Engineer: The target is a RimJ/RimL family protein N-acetyltransferase from Streptoalloteichus.

Target sequence: MPVPELLTPRLRLRPLTPADADPLYELLRHPDAARFLPFPVTRELVRDHVEELLAADNPDGLGSYSWEDRETGEFVGHGDLRPCEETGDGRVEMGWYLLSARQGRGLATEAARAVLDHAYGTVGVDQVIALVHEENEPSVRIARRLGFVEESRGTYYGGPHILFARSGDD

Starting antibody Fv, with VH and VL each numbered sequentially: VH: QVQLQQPGAELVKPGASVKLSCKASGYTFIFKPMNWVKQRPGQGLEWIGNVYPLSGKTNYNEKFKNKATLTVDTSSSTAYMQLSSLTSDDSAFYYCVRGGSGKDIYWGQGTLVTVSA VL: EIVMTQAAPSVPVTPGESVSISCRSSKSLVRFKRNNELNWFLQRPGQSPQLLIYRASKRLSGVPDRFSGSGSETAFTLRTSRVEAEDVGVYYCMQSLNFTLTFGSGTKLELK

The two are predicted to dock like this:
Amino acid sequence: MPVPELLTPRLRLRPLTPADADPLYELLRHPDAARFLPFPVTRELVRDHVEELLAADNPDGLGSYSWEDRETGEFVGHGDLRPCEETGDGRVEMGWYLLSARQGRGLATEAARAVLDHAYGTVGVDQVIALVHEENEPSVRIARRLGFVEESRGTYYGGPHILFARSGDD
Amino acid sequence: QVQLQQPGAELVKPGASVKLSCKASGYTFIFKPMNWVKQRPGQGLEWIGNVYPLSGKTNYNEKFKNKATLTVDTSSSTAYMQLSSLTSDDSAFYYCVRGGSGKDIYWGQGTLVTVSA
Amino acid sequence: EIVMTQAAPSVPVTPGESVSISCRSSKSLVRFKRNNELNWFLQRPGQSPQLLIYRASKRLSGVPDRFSGSGSETAFTLRTSRVEAEDVGVYYCMQSLNFTLTFGSGTKLELK
Repeated sequence: MPVPELLTPRLRLRPLTPADADPLYELLRHPDAARFLPFPVTRELVRDHVEELLAADNPDGLGSYSWEDRETGEFVGHGDLRPCEETGDGRVEMGWYLLSARQGRGLATEAARAVLDHAYGTVGVDQVIALVHEENEPSVRIARRLGFVEESRGTYYGGPHILFARSGDD
Repeated sequence: QVQLQQPGAELVKPGASVKLSCKASGYTFIFKPMNWVKQRPGQGLEWIGNVYPLSGKTNYNEKFKNKATLTVDTSSSTAYMQLSSLTSDDSAFYYCVRGGSGKDIYWGQGTLVTVSA
Repeated sequence: EIVMTQAAPSVPVTPGESVSISCRSSKSLVRFKRNNELNWFLQRPGQSPQLLIYRASKRLSGVPDRFSGSGSETAFTLRTSRVEAEDVGVYYCMQSLNFTLTFGSGTKLELK
């Protein structure tokens, strides 16, 4: 069962579609994102990655989102809520990516909070983790603002990352 | 289509080592862990361990941590398992298995390792 | 450590008969409230294992509808109705809860 559509004051978070490969490529190729990715960002690799995300057999309520501006319908970002393969322990990992031109308005925090509410409330996970490259200062700040706490550091996705963890609110 | 290509057989002497290969195609190799599974003829299946291609991180079944060494070559999309200090107990089929959950589990055809003097 | 148990090492059957194969785990295999990480494989003679059922009850595309899976948490059943000759082989359950693959000992389906 795919992820449900989630609505926030400014965003519509919807299931990923094949057409999202092009805007996701433009997002990831920007130096602010690309320098933290463990692979070269090419149109072909991003298309293949989107195809793999769409084909993935996720547990119910987990998957990938495209984020749209609620007023204009324009693509603004991408997020994941998926089982984490890098830790190998079955925990659910969340990721967030926002277009560079849209940063500084709290949009990533707004989207990620809606996804966290879905994860704890609807899916019923006990904990969500985030793997953030230790030099990715903007993402580290977002993780802390969302209430994530550093659990450990290690090599993930081929580079040095902070393992952040967040338990659900009661 | 996902394919995991393994050589069919290896004949080796006791005390030697062997390095088994598993060449992956039909998916992006760096995004999925590779597992290895042992099956003696007529016997059940035992998980040996896995390797994560991006990081090189490995996890081993305690039973095999002094027997098997798992590595990858991302440039050739190939996973390797080296078995050391071979004995007749190591004679078995060895499968590579692309890990995942749900229906995202794919098996190689297996390599039959025969340890014989 | 999750231990997977298949109590019956073999089940003899007559073609056309219905049969059930049981599997138990030492810990709950439920993830995210309702997702059971239990899979069923058939290994026919001379072949690698073939996935039949995933997530306890979901049949892989191309698997005949006479195969079904049921159960949750720690107790699971694979059922095949109207057994055919091609169903002969060893059936394994496998957990994938923590991406550590642990298998049951197998249950051989044999024609009488």

Analyst: All structures and outcomes here are computed by a structural model, so they are plausible but untested predictions.

Engineer: The first round combines VH T28→I, S101→G and K103→E. What happens?

Analyst: Predicted binding is much weaker, and the model cannot place the variant reliably. In the starting design, VH T28 hydrogen-bonds to target E52, while VH S101 grazes target D57 and VH K103 rests against it. A glutamate beside that aspartate may be repelled, but the three changes cannot be separated. The starting design remains the current lead.

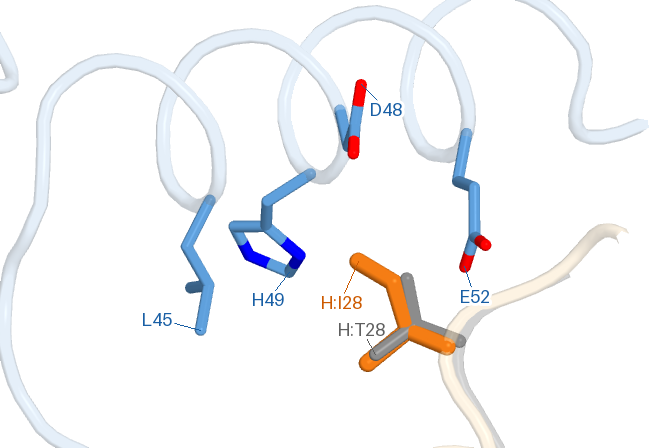
VH T28→I near target L45, D48, H49 and E52, with the old side chain gray, the new one orange and target residues blue. The close-ups each come from a single predicted structure, whose polar contacts are dashed; the text goes by what most predictions agree on, which may be fewer bonds.

Engineer: What about VH S101→A with VL Y54→F and L97→R?

Analyst: This set is expected to reduce affinity. VH A101 loses the serine's faint contact with target D57, which the framework residue VL F54 still skims as the tyrosine did. VL R97 only brushes target D89 and G90, forming no salt bridge. Such small shifts do not explain the loss well.

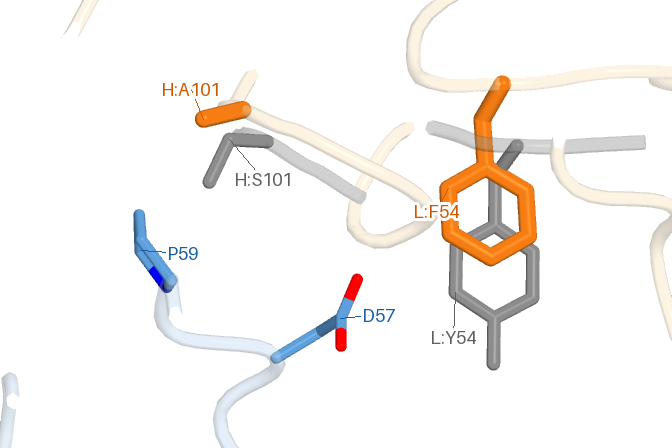
VH S101→A and VL Y54→F, with target D57 and P59.

Engineer: And VH T28→D alone?

Analyst: It is predicted to bind far more weakly, with no dependable docking arrangement. The threonine in CDR-H1 hydrogen-bonds to target E52 through both backbone and side chain. Aspartate would bring a negative charge to a helix already carrying target D48 and E52, so repulsion is a likely cause.

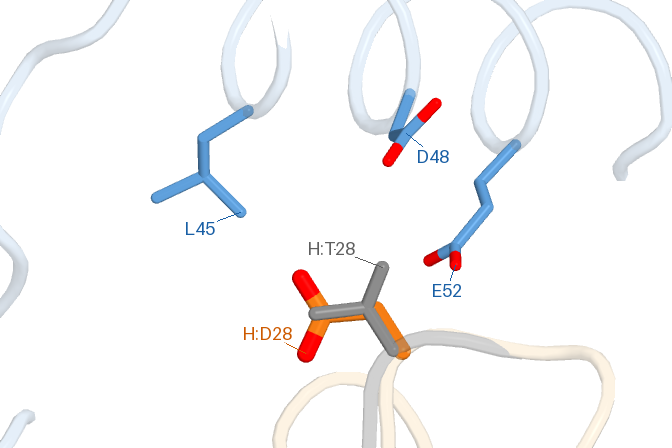
VH T28→D overlaid on the starting pose, near target L45, D48 and E52.

Engineer: How do histidines fare, with VH F31→H, VH S101→H and VL K33→H?

Analyst: The variant is expected to be a much weaker binder, and its position is uncertain. VH F31 lies against target F39 and H49, where a smaller, more polar ring may fit less well. VH S101 and VL K33 make only glancing contacts in the lead, but either replacement could also contribute.

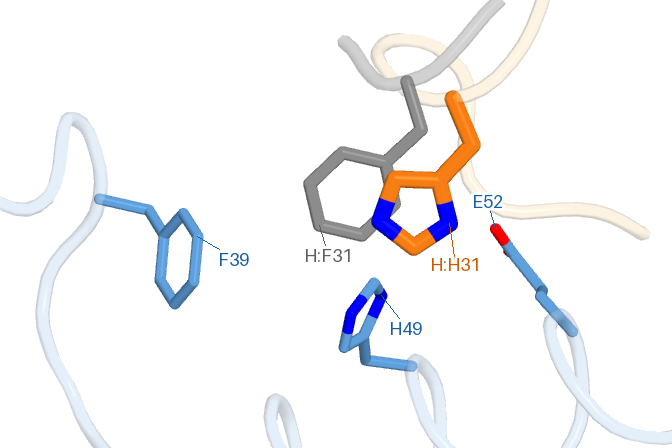
VH F31→H overlaid on the starting pose, near target F39, H49 and E52.

Engineer: What does VH Y52→L do?

Analyst: It is expected to enhance affinity greatly. In CDR-H2, the tyrosine sits against target E85 and E86 and hydrogen-bonds to the E85 backbone. Leucine keeps the packing without that bond. VH K32 also loses its salt bridge to target E85, while VH T28 gains contact with target D48, and VH F31 with target D48 and E52. The smaller side chain may let the binder settle better against that helix. L52 is carried forward in the current lead.

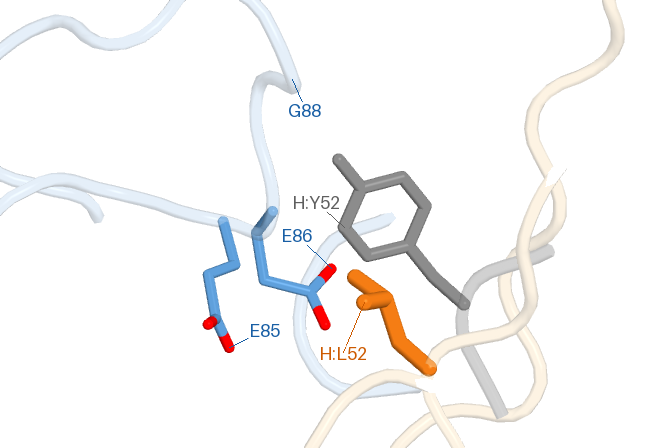
VH Y52→L beside target E85, E86 and G88.

Engineer: On that background, what about VH D104→Y?

Analyst: Predicted binding is weaker. The CDR-H3 aspartate only grazes target D57, whereas tyrosine lies against both target A55 and D57. Elsewhere, VL N98 gains a hydrogen bond to the target G90 backbone and VL R31 leaves target P59. The contacts give no clear reason for the decline, but added contact evidently need not help.

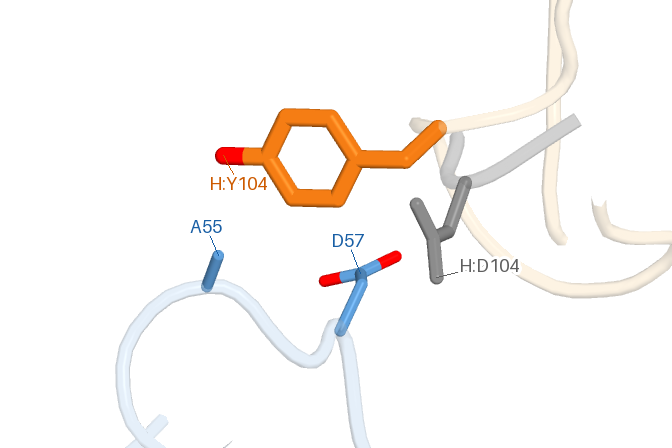
VH D104→Y near target A55 and D57.

Engineer: And VH F31→L?

Analyst: That is expected to reduce affinity sharply. Phenylalanine spans target F39, D48, H49 and E52, while leucine reaches only H49. Neighbouring VH K32 loses the lead's salt bridge to target E52 and ends up near the like-charged target R82. The site seems to need the breadth of a phenyl ring, beyond mere hydrophobicity.

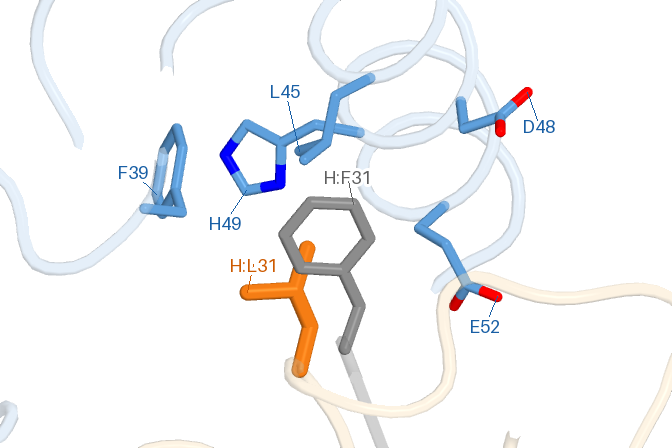
VH F31→L with target F39, L45, D48, H49 and E52.

Engineer: Suppose we combine VH S55→N, VL F32→L and VL R55→T?

Analyst: The combination is predicted to bind much more weakly, and no trustworthy complex emerges. In the lead, VH S55 hydrogen-bonds to target E86, and VL F32 covers a hydrophobic patch of target P59, L62, V92, V123 and V125. VL R55 forms a salt bridge with target D57 and bonds to the backbone there and at N58. Disturbing any of these could matter.

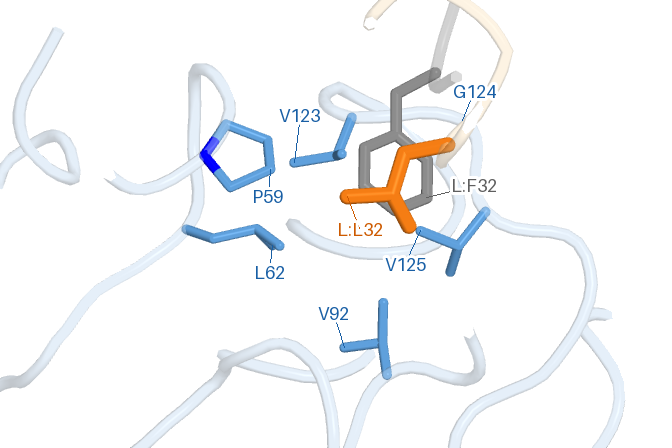
VL F32→L among target P59, L62, V92, V123, G124 and V125.

Engineer: What about VH F31→L with VL F32→I and R55→S?

Analyst: Predicted binding is far weaker. VH L31 again reaches only target H49. VL I32 keeps target P59, V123 and V125 but misses L62 and V92, and VL S55 has no lasting contact to replace the arginine's bonds. Since VH F31→L causes a large predicted loss alone, the cost of the VL changes is unknown.

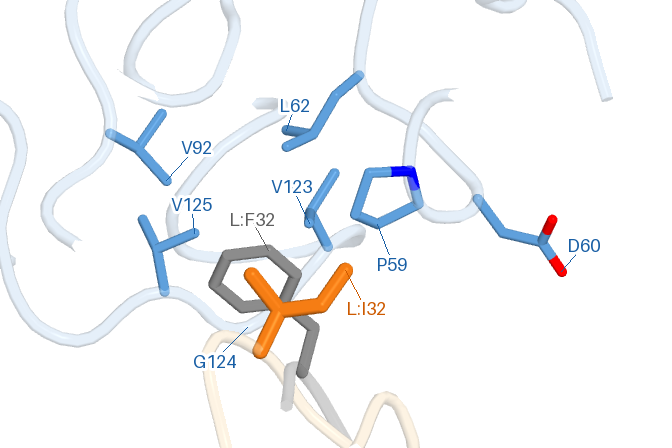
VL F32→I among target P59, D60, L62, V92, V123, G124 and V125.

Engineer: How does VH P33→R with S101→Q turn out?

Analyst: The pair is expected to enhance affinity. Proline simply rests against target E85. Arginine adds a salt bridge to it and hydrogen bonds to the backbone of target E85 and E86, which suits this acidic loop. VH Q101 lightly contacts target D57, P59 and P83. VH K57 and N59 also gain bonds to the backbone of target T155 and G88, respectively, though CDR-H1 loses some helix contact. Arginine looks the likelier contributor, but it is not tested alone. Both changes join the current lead.

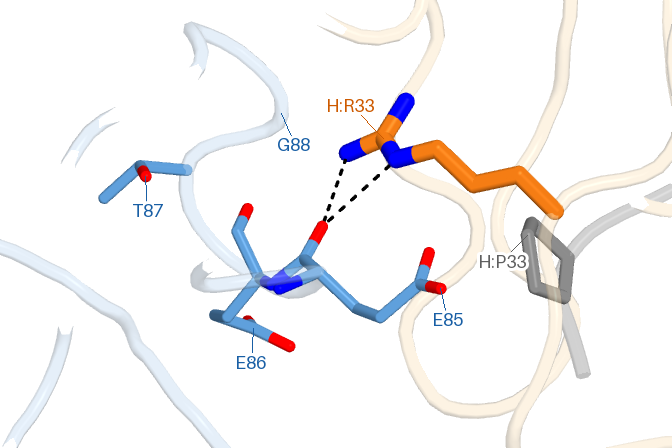
VH P33→R beside target E85, E86, T87 and G88.

Engineer: What happens with VL R31→L?

Analyst: It is expected to be a weaker binder. The CDR-L1 arginine hydrogen-bonds to the target G90 backbone. Leucine's side chain cannot do that and leans on target P59 instead, apparently a poor trade.

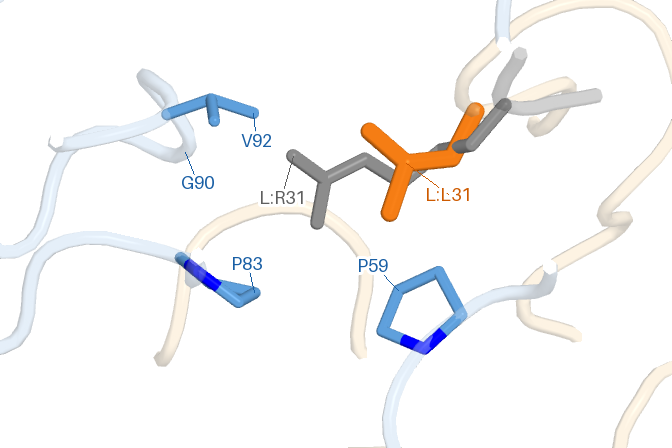
VL R31→L near target P59, P83, G90 and V92.

Engineer: And VH G100→H?

Analyst: Predicted binding is essentially unchanged. Glycine has no stable target contact, while histidine hydrogen-bonds to target E85. However, VH R33 loses its packing against E85, and VL N98 leaves target D89 and G90. Gains and losses may cancel, and the current lead keeps glycine.

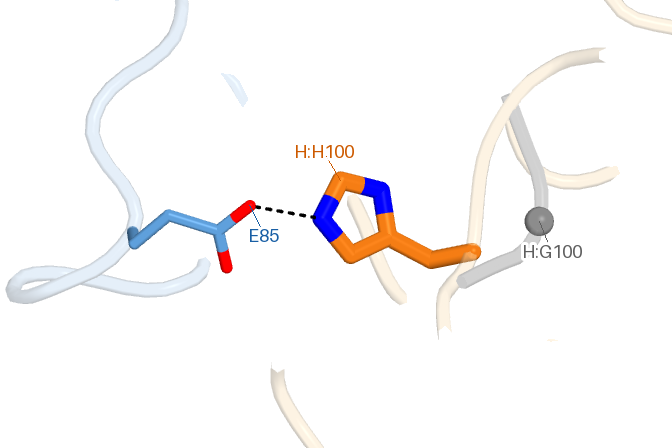
VH G100→H beside target E85.

Engineer: What about VH S55→T with VL R55→Y and F99→L?

Analyst: This is predicted to bind far more weakly, with no credible placement. VL F99 in CDR-L3 lies along target P83, C84, E85, G88 and G90, a surface leucine may cover less fully. Tyrosine cannot reproduce the VL R55 salt bridge to target D57, and threonine may disturb the VH S55 bond to target E86. No single change can be blamed.

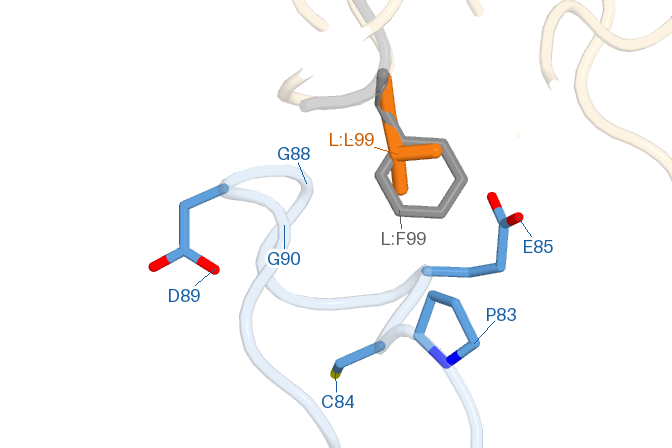
VL F99→L with target P83, C84, E85, G88, D89 and G90.

Engineer: What does VH G102→P do?

Analyst: It is expected to leave affinity about the same. Glycine skims target D57, and proline makes no consistent contact. CDR-H1 gains contact with target D48, while VH L54 leaves target Y157. The loop appears to tolerate the stiffer residue without benefit, so the current lead stands.

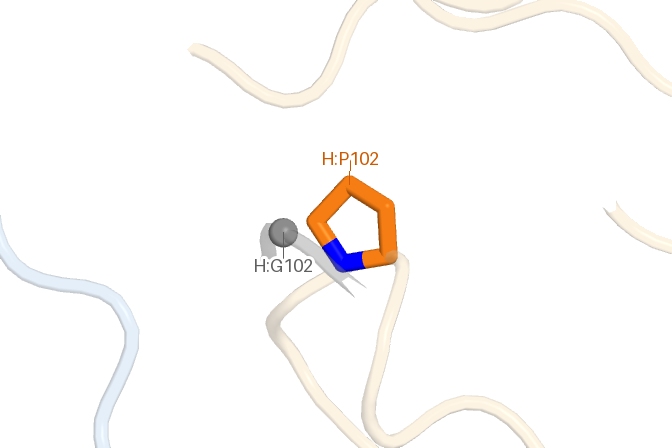
VH G102→P, with the old binder overlaid on the new pose and no target residue near enough to draw.

Engineer: And VH T28→I, K32→H and G100→H together?

Analyst: This variant is predicted to bind more tightly. VH I28 keeps threonine's backbone bond to target E52 and now lies along target L45, D48, H49 and E52. Where VH K32 made only passing contacts, histidine rests against target E52 and hydrogen-bonds to it. VH H100 bonds to target E85, although VH R33 loses its salt bridge there. VH Q101 and D104 gain bonds to the target D57 backbone.

G100→H is neutral alone, so the gain plausibly comes from the CDR-H1 changes or from the combination. The first round's loss, which also involved I28, may therefore reflect its companion changes or the different background. All three changes enter the current lead.

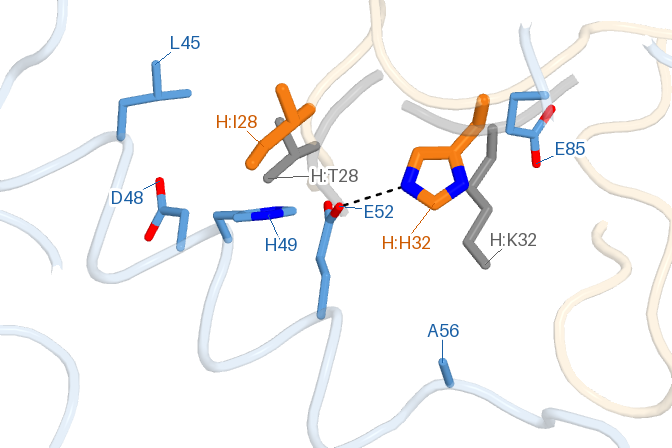
VH T28→I and K32→H with target L45, D48, H49, E52, A56 and E85.

Engineer: Which design is best overall?

Analyst: That one, carrying VH T28→I, K32→H, P33→R, Y52→L, G100→H and S101→Q, with VL unchanged. Its modelled interface is confident, and it is expected to be a much stronger binder than the starting design.

Final sequence: VH: QVQLQQPGAELVKPGASVKLSCKASGYIFIFHRMNWVKQRPGQGLEWIGNVLPLSGKTNYNEKFKNKATLTVDTSSSTAYMQLSSLTSDDSAFYYCVRGHQGKDIYWGQGTLVTVSA VL: EIVMTQAAPSVPVTPGESVSISCRSSKSLVRFKRNNELNWFLQRPGQSPQLLIYRASKRLSGVPDRFSGSGSETAFTLRTSRVEAEDVGVYYCMQSLNFTLTFGSGTKLELK

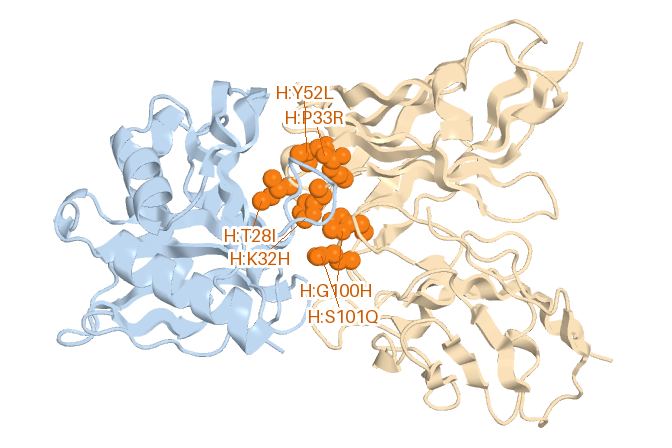
The final complex, with the target pale blue, the binder pale orange and side chains that differ from the start as orange spheres.

Engineer: So what does this target want from a binder?

Analyst: The predictions favor phenylalanine at VH 31, against target F39 and H49. Beside it, they favor VH I28 and H32, taken together, giving nonpolar contact and hydrogen bonding along the helix bearing target E52. At the acidic target E85–E86 loop, they favor leucine over tyrosine at VH 52, the clearest single gain, with hydrogen-bond donors such as VH R33 and S55 around it.

They also favor keeping VL R31 for its bond to the target G90 backbone. VL F32 on the hydrophobic patch, VL F99 along target P83 to G90, and VL R55 and VH K103 at target D57 look worth preserving too, though they are only changed in groups.

The things to avoid are a negative charge at VH 28 and probably VH 103, smaller replacements for the interface phenylalanines, and tyrosine at VH 104. An extra contact does not by itself improve predicted binding, because neighbouring contacts often shift in exchange.